Replacing residues in an antibody Fv directed at a DUF1844 protein

The target is a DUF1844 domain-containing protein from Starkeya sp. ORNL1, possibly a single domain of it: MPFSNKGYDPETIAYLVQCLDVAMETACRVTGSPPSDDLRKRLALALMEGADTDLGNQDDLIDFALRSLPELRSRLAN

The starting Fv, numbered sequentially along each chain: VH: EVQLVESGGVLVKPGGSLKLSCAASGFTFDDYSMSWVRQTPEKRLEWVATISQSGLLIYYTDDVKGRFTVSRDNARNNLFLQMSHLRSEDTGIYYCSRRSKDRGLPFWGRGTTLTVSS VL: DIQMTQSPTSLSVSVGETVTITCRISENVNNRLAWYQQKEGKSPQLLVYAASKLADGVPSRFSGSGSGTQYSLKINSLQSEDFGNYYCQHHKNPPLTFGGGTKVEIK

Here is the predicted structure of the unmutated complex.
């Protein structure tokens, strides 16, 4: 589990896993690339960053994580 | 074992500059946001700054904005607080702490003492 | 910034007494409320997080309660090692404001 042993409660882990699944699906669709371990790690870190600052709802958190990666930011609508 | 060791606190004249350091060990440093908290001579705790895991998100208490810069070196497991235009009100013990939204500040360093005095 | 009002400022108590410290907050922090203990000459240590969950190694005589804008820390049957300063803090999101502290000292 990418969020295990990071100081999160089980409910937060479940929420972040759900966010990561959506972010991975979107990233792969936008880039046309298959999922990779590197992409998953970078999105997971960005999700933890956004969650720790309480960046609003799930959609806002996922958007923050996607835009945190330069290769995705250039491909996403403003 | 999680360890956080602050250093760099000294006596500085008002208007001076100083850089505090925090060496982290015993955990994956990159996975955590980090905070600086200071304790005044009156024993009040004041949050100073928080920096996110990659350094992308940085927050400061209002009275240090423009004077303090927090940074981190994830390759060397170090957290820094660069301070300038120091005032007597900045006097205190500066702690670094590991942060989590679900657990608050579960680990604190031993602190380093800054005194700003003529 | 979220304002944190902690009371009382100080308590003079004997070993075996029960202590209650309260923290009022200017807005709802969704139970992201922590309590810290600081013994003389030491760094603060986390006692309670998420309003009511005990940190690892904290004795069961400590308990946290409350919701919304008002929270309490209770120390049942205070022991000699419990004297020191206590602080509330919200940990929802930066700024991570602390209460003013409560000094618990021997009577």
């Amino acid at each position: 589990m990418p969020f295990s042993n990071k100081g999160y409660d089980p409910e937060t882990i479940a929420y972040l896993v759900q966010c990561l699944d959506v972010a991975m699906e979107t990233a792969c669709r936008v880039t046309g690339s298959p999922p990779s371990d590197d992409l998953r790690k970078r999105l997971a870190l960005a999700l933890m960053e956004g969650a720790d600052t309480d960046l609003g709802n799930q959609d806002d958190l996922i958007d923050f994580a996607l835009r945190s990666l330069p290769e995705l930011r250039s491909r996403l609508a403003n | 074992e999680v360890q956080l060791v602050e250093s760099g606190g000294v006596l500085v004249k008002p208007g001076g500059s100083l850089k505090l350091s925090c060496a982290a060990s015993g955990f994956t440093f990159d996975d955590y946001s980090m905070s600086w908290v200071r304790q005044t001579p009156e024993k009040r705790l004041e949050w100073v700054a928080t920096i996110s895991q990659s350094g992308l998100l940085i927050y400061y208490t209002d009275d240090v904005k423009g004077r303090f810069t927090v940074s981190r070196d994830n390759a060397r497991n170090n957290l820094f607080l660069q301070m300038s235009h120091l005032r007597s009100e900045d006097t205190g013990i500066y702690y670094c702490s590991r942060r989590s939204k679900d657990r608050g500040l579960p680990f604190w360093g031993r602190g380093t003492t800054l005194t700003v005095s003529s | 910034d979220i304002q944190m009002t902690q009371s009382p400022t100080s308590l003079s108590v004997s070993v075996g007494e029960t202590v209650t410290i309260t923290c009022r907050i200017s807005e709802n922090v969704n139970n992201r409320l922590a309590w810290y203990q600081q013994k003389e000459g030491k760094s603060p240590q986390l006692l309670v997080y998420a309003a009511s969950k005990l940190a690892d190694g904290v004795p069961s005589r400590f308990s946290g309660s409350g919701s919304g804008t008002q929270y309490s820390l209770k120390i049942n049957s205070l022991q000699s090692e419990d004297f020191g300063n206590y602080y509330c803090q919200h940990h929802k999101n930066p700024p991570l404001t602390f209460g003013g502290g409560t000094k618990v000292e021997i009577k």

All structures and binding effects here are computed, not measured.

1. The first mutant is VH S52Y/S54L/R103S. In the starting design, VH Ser52 and Ser54 of CDR-H2 hydrogen-bond to target Glu49, and VH Arg103 of CDR-H3 rests against target Gly7. The mutant is evaluated for binding, and the prediction is strongly unfavorable. It cannot be placed reliably on the target. Crowding Glu49 with bulky groups in place of two small hydrogen-bond donors is a plausible cause, though the three replacements cannot be separated.

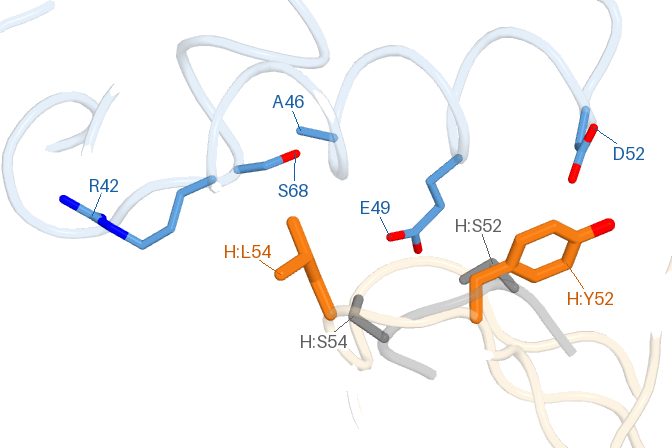
VH S52Y and S54L near target Glu49 and Asp52, with old side chains gray, new ones orange and target residues blue. Here and below, any dashes link polar atoms that lie close in one sampled model; the text follows the consensus of the predictions, so the two can differ.

2. VH Y59R replaces a CDR-H2 tyrosine that lies against target Thr53. Judged against the starting design, it confers improved predicted binding and becomes the current lead. The arginine only grazes Thr53, while VH Ser33 gains a hydrogen bond to target Asp52 and VH Lys101 leaves target Tyr8. The arginine's own contacts do not explain the gain, although positive charge may suit this acidic stretch.

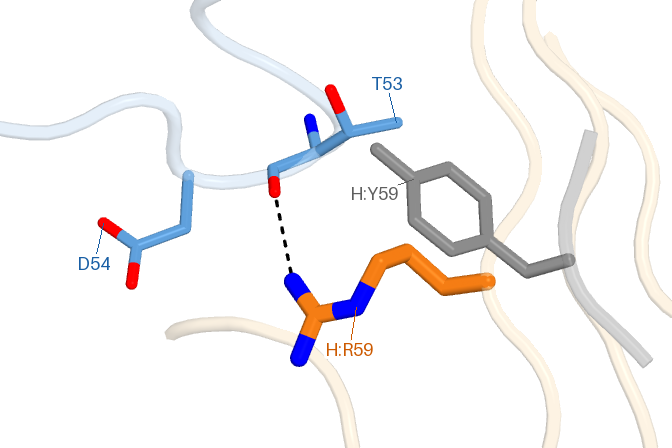
VH Y59R beside target Thr53 and Asp54.

3. VH K101Y changes a CDR-H3 lysine that touches target Ala51. Next to the current lead, this mutant is predicted to bind better, and it is carried forward. The tyrosine contacts target Thr12, Ala51 and Asp52, and its backbone hydrogen-bonds to Asp52. A broad ring probably fills this space better than a flexible lysine, outweighing the loss of a salt bridge between VH Asp31 and target Lys6.

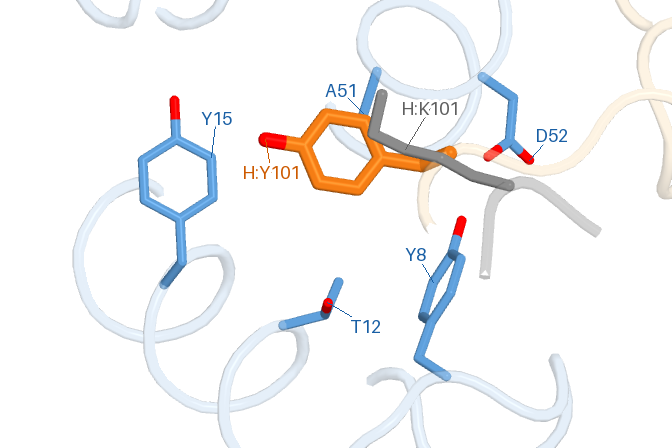
VH K101Y among target Thr12, Ala51 and Asp52.

4. VH T50Y enlarges a CDR-H2 residue that only skims target Thr53 and Asp54. The computed verdict is unfavorable. The tyrosine lies against Thr53 and hydrogen-bonds to it, but VH Ser33 and Ser52 lose their contacts with that threonine, and Ser33 also leaves target Asp52. The ring seems to make its contacts at its neighbors' expense.

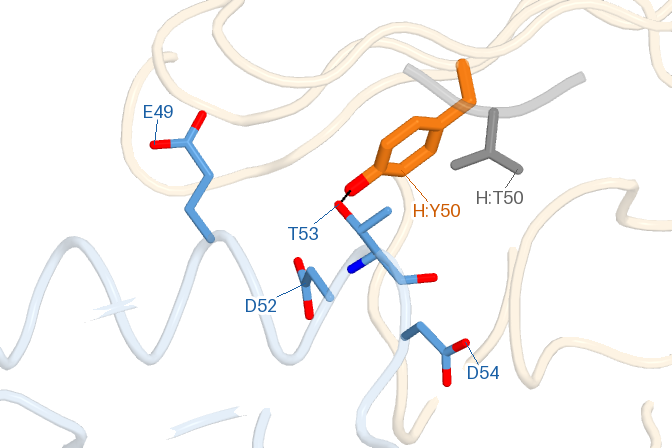
VH T50Y near target Asp52, Thr53 and Asp54.

5. VH R103N removes an arginine that now forms a salt bridge with target Asp9 and a hydrogen bond to the backbone of target Gly7. Compared with the current lead, it confers diminished predicted binding. The asparagine makes no lasting contact, and VL Tyr49 also loses Asp9. This site likely needs both reach and positive charge.

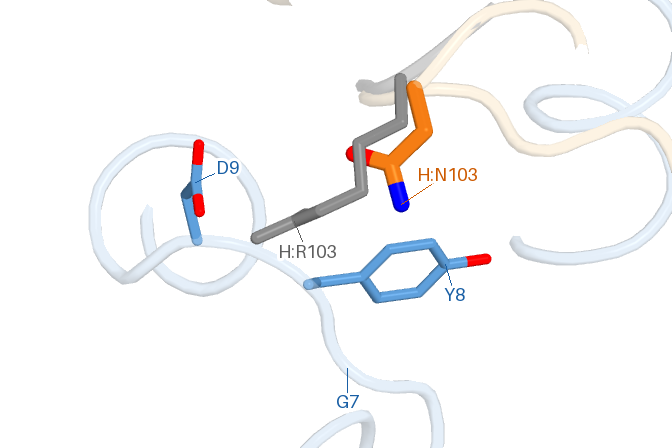
VH R103N beside target Gly7, Tyr8 and Asp9.

6. VH R59Y/Y101K/G104A reverses both accepted replacements and adds a methyl group in CDR-H3. VH Arg59 grazes target Thr53 and Leu55, VH Tyr101 contacts target Thr12, Ala51 and Asp52, and VH Gly104 has no steady partner. The mutant is predicted to bind far worse than the current lead. Tyr59 hydrogen-bonds to the Thr53 backbone and Lys101 forms a salt bridge with Asp52, while Ala104 stays out of contact. Undoing two gains probably explains much of the drop despite these bonds, and the alanine's share is unknown.

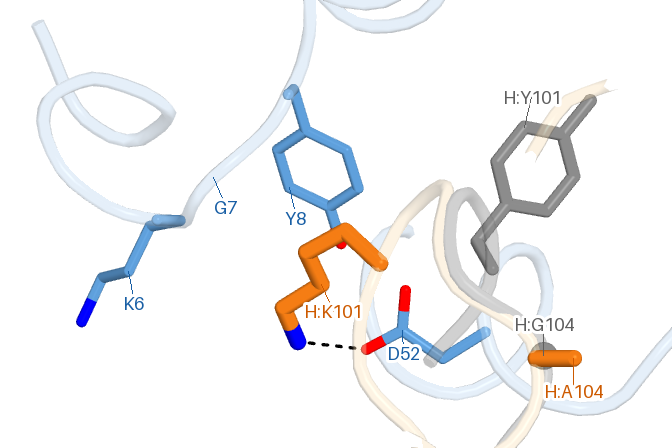
VH Y101K and G104A near target Gly7, Tyr8 and Asp52, with the old binder laid onto the new pose.

7. VH L57S shrinks a CDR-H2 leucine nestled against target Thr53, Leu55 and Phe64. The predicted effect on binding is unfavorable. The serine still touches Phe64 and hydrogen-bonds to Thr53, but no longer reaches Leu55. A polar bond appears to be poor compensation for covering less of this hydrophobic patch.

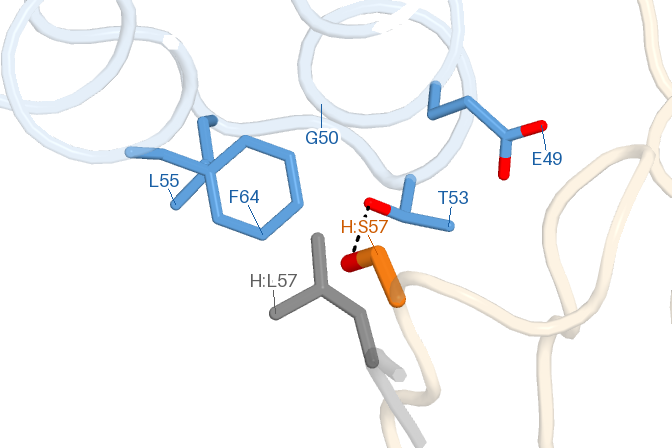
VH L57S facing target Thr53, Leu55 and Phe64.

8. This mutant combines VH L56K/R99K with VL P94H. VH Leu56 in CDR-H2 brushes target Glu49, VH Arg99 in CDR-H3 forms a salt bridge with target Asp54, and VL Pro94 in CDR-L3 rests on that same aspartate. Judged against the current lead, the combination confers improved predicted binding and takes its place. Lys56 reaches target Phe64 and the Ser68 backbone. Lys99 keeps the salt bridge and hydrogen-bonds to the backbone of target Asp52. His94 contacts Asp54 and hydrogen-bonds to the backbone of target Thr53. These added backbone bonds may help, but no single replacement can take the credit.

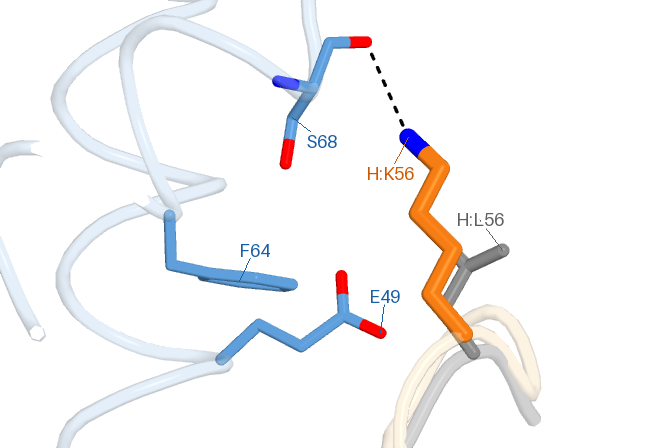
VH L56K near target Glu49, Phe64 and Ser68.

9. VH Y32F/S33D/S52P alters CDR-H1 and CDR-H2, where Tyr32, Ser33 and Ser52 contact target Lys6, Asp52 and Glu49, respectively. Next to the current lead, the mutant is expected to bind far worse. No dependable arrangement of the complex emerges. An aspartate facing Asp52 could be repelled, and proline cannot supply the serine's hydrogen bond to Glu49, though neither is tested alone.

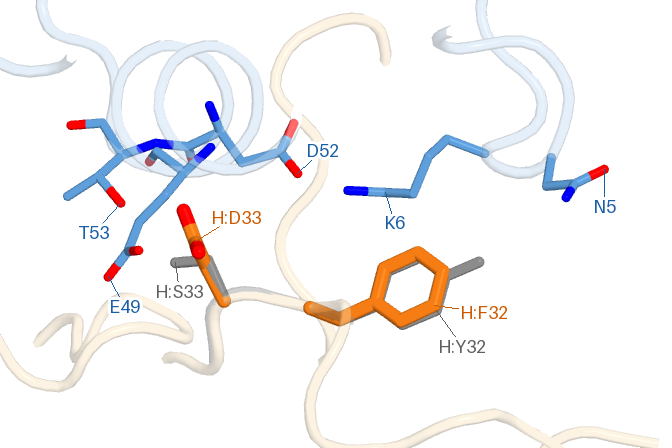
VH S33D and Y32F near target Lys6 and Asp52, with the mutant laid onto the earlier design's pose.

10. VH K56A trims the lysine that touches target Phe64 and hydrogen-bonds to the backbone of target Ser68. The prediction is essentially neutral, and the lysine stays. Alanine keeps the Phe64 contact without the hydrogen bond. That bond and the charge therefore seem dispensable, hinting that the gain in mutant 8 arose elsewhere or from removing the leucine.

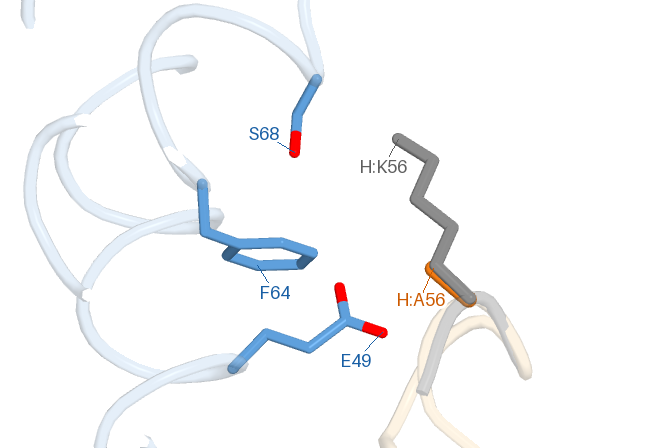
VH K56A near target Phe64 and Ser68.

11. VH Y32I/K99P is paired with VL Y49N. VH Tyr32 leans on target Lys6, VH Lys99 engages target Asp52 and Asp54, and the framework residue VL Tyr49 hydrogen-bonds to target Asp9. Relative to the current lead, the set confers greatly diminished predicted binding. None of the new residues holds a steady contact. Losing partners for both acidic regions at once is a likely cause, and proline may also distort CDR-H3.

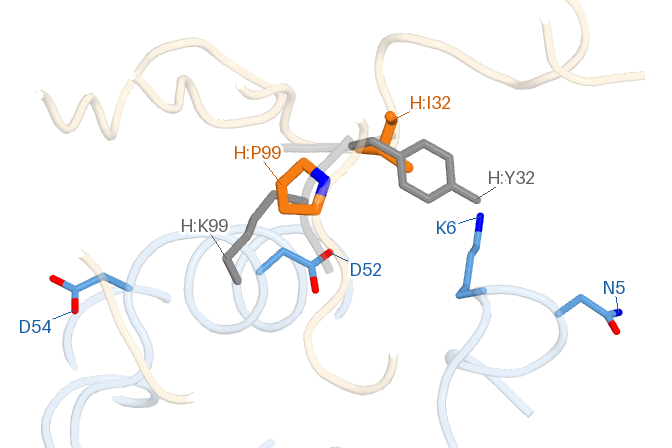
VH K99P and Y32I near target Lys6, Asp52 and Asp54.

12. VH Y32R is paired with VL R32G/Y49E. The two tyrosines contact target Lys6 and Asp9, respectively, and VL Arg32 of CDR-L1 forms a salt bridge with target Asp54. This mutant is predicted to bind far worse than the current lead. All three positions lose contact, and the binder shifts on the target. Charge offers a possible explanation, since one salt bridge disappears while arginine is placed near Lys6 and glutamate near Asp9.

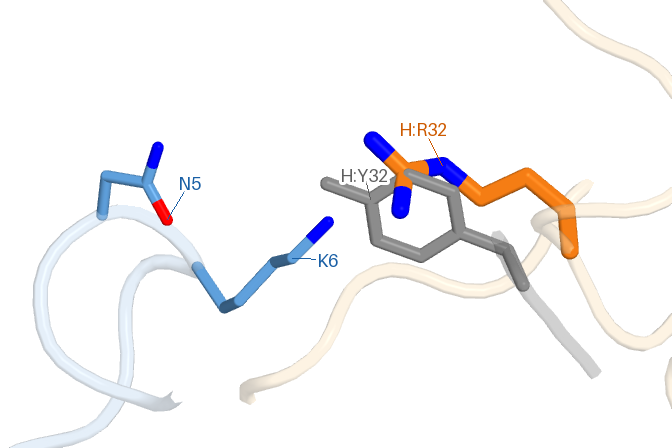
VH Y32R near target Asn5 and Lys6.

13. VL H91Y changes a CDR-L3 histidine that just brushes target Asp54. The computed effect is about neutral, so the histidine is retained. Tyrosine makes the same glancing contact, suggesting that either ring fits without adding much.

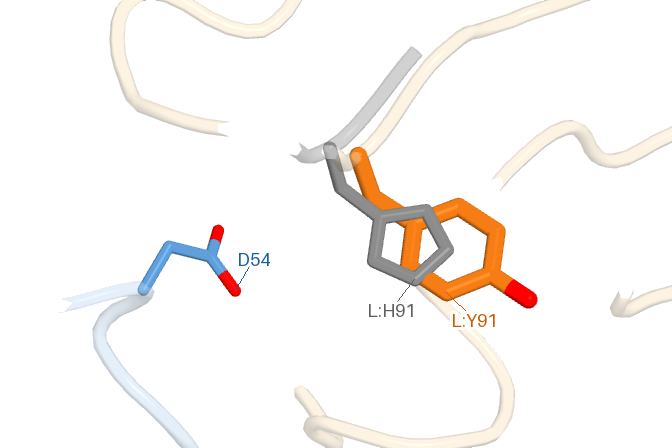
VL H91Y beside target Asp54.

14. VH Y32L changes only the CDR-H1 tyrosine that rests on target Lys6. Judged against the current lead, it confers no real change in predicted binding and is not adopted. Leucine makes no lasting contact, so the ring's contact with Lys6 appears to matter little. This points toward the other replacements in mutants 9, 11 and 12, although different residues at VH 32 need not behave like leucine.

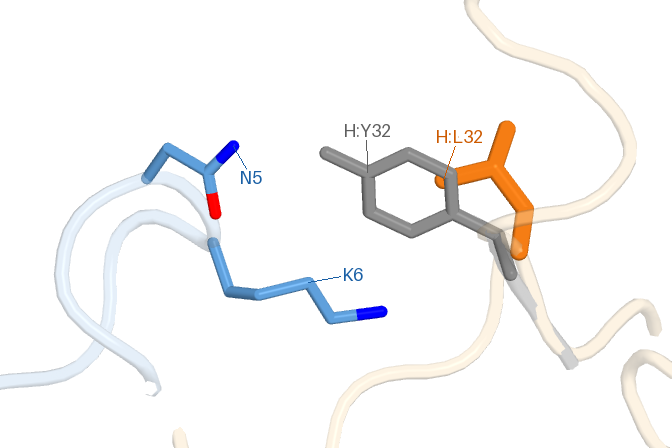
VH Y32L near target Asn5 and Lys6.

15. VH Y32L/Q53N is combined with VL Y49G. VH Gln53 of CDR-H2 touches target Glu49 and hydrogen-bonds to target Asp52, while the tyrosines contact target Lys6 and Asp9 as before. Next to the current lead, the mutant is predicted to bind worse. The shorter asparagine keeps Glu49 but loses Asp52, and neither the leucine nor the glycine holds a contact. Since Y32L alone is neutral, the cost probably lies with Q53N, Y49G or both.

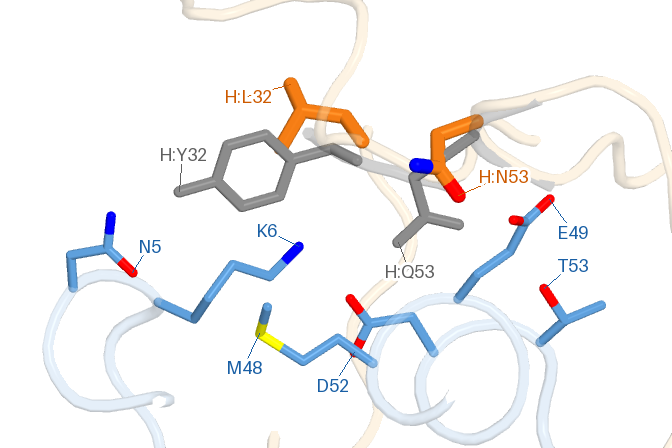
VH Q53N and Y32L near target Lys6, Glu49 and Asp52.

16. VH D102T replaces a CDR-H3 aspartate that lies against target Tyr8 and hydrogen-bonds to target Thr12 and the Asp9 backbone, despite sitting near Asp9's negative charge. The predicted effect is unfavorable. Threonine only grazes these residues, and both VH Arg103 and VL Tyr49 lose their bonds to Asp9. The aspartate seems to organize a network worth more than any repulsion it brings.

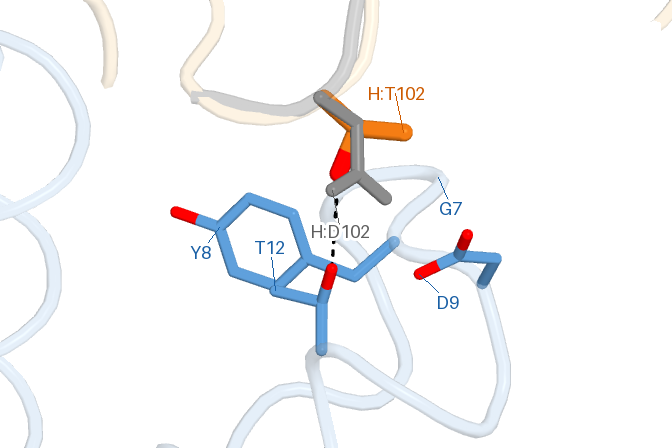
VH D102T beside target Tyr8, Asp9 and Thr12.

17. VH S52D replaces the CDR-H2 serine that hydrogen-bonds to target Glu49. Against the current lead, it confers greatly diminished predicted binding. The aspartate presses a like charge against Glu49, VH Ser54 loses its backbone bond to that glutamate, and VH Leu57 leaves target Leu55. Repulsion and the lost donor probably unsettle the loop, and the need for a small donor also fits mutants 1 and 9.

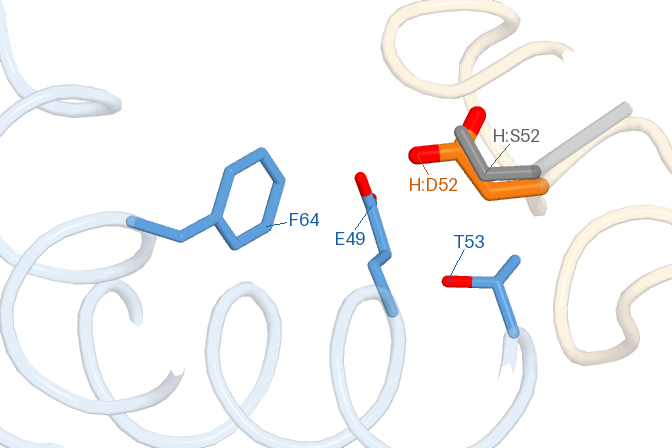
VH S52D near target Glu49, Thr53 and Phe64.

18. VH D31G/Y101H is combined with VL N93T. VH Asp31 of CDR-H1 bonds to target Lys6 through its backbone, VH Tyr101 contacts target Thr12, Ala51 and Asp52, and VL Asn93 of CDR-L3 skims target Asp54. The mutant is predicted to bind about as well as the current lead, which stays. Gly31 and His101 preserve the backbone bonds, histidine keeps Ala51 but not Thr12, and Thr93 still skims Asp54. Most contacts survive, which may explain the tolerance, though opposing effects could cancel.

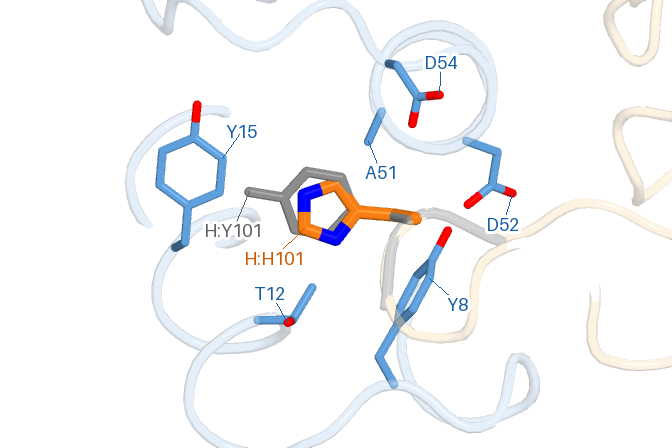
VH Y101H among target Thr12, Ala51 and Asp52.

The best design overall is mutant 8, carrying VH L56K/Y59R/R99K/K101Y and VL P94H. It has a confidently modelled interface and is predicted to bind far better than the starting Fv.

Its sequence is: VH: EVQLVESGGVLVKPGGSLKLSCAASGFTFDDYSMSWVRQTPEKRLEWVATISQSGKLIRYTDDVKGRFTVSRDNARNNLFLQMSHLRSEDTGIYYCSRKSYDRGLPFWGRGTTLTVSS VL: DIQMTQSPTSLSVSVGETVTITCRISENVNNRLAWYQQKEGKSPQLLVYAASKLADGVPSRFSGSGSGTQYSLKINSLQSEDFGNYYCQHHKNHPLTFGGGTKVEIK

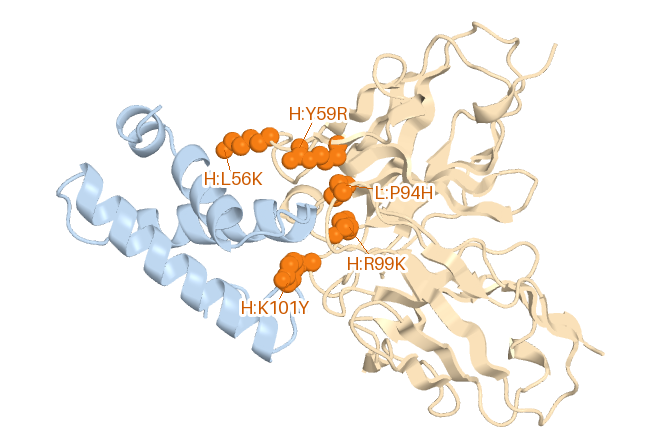
The final complex, with the target pale blue, the binder pale orange and side chains that differ from the start as orange spheres.

The predictions favor a binder that engages two acidic regions of the target. Around target Glu49 to Asp54, they favor a small, neutral hydrogen-bond donor at VH 52, a ring at VH 101 against Ala51, and arginine over tyrosine at VH 59. VH Ser33, Gln53, Ser54 and Lys99, with VL Arg32 and His94, complete this region, though their roles are seen only in combinations. The adjoining Leu55 and Phe64 suit a hydrophobic side chain at VH 57. Around target Asp9, the preferred set is VH Asp102 for hydrogen bonds and VH Arg103 for a salt bridge, probably supported by VL Tyr49.

VH 32, VH 56 and VL 91 each tolerate at least one alternative. The predictions argue against an acid beside target Glu49, a bulky ring at VH 50, and trimming VH 57 or 103. A new hydrogen bond is not enough when it costs the contacts around it.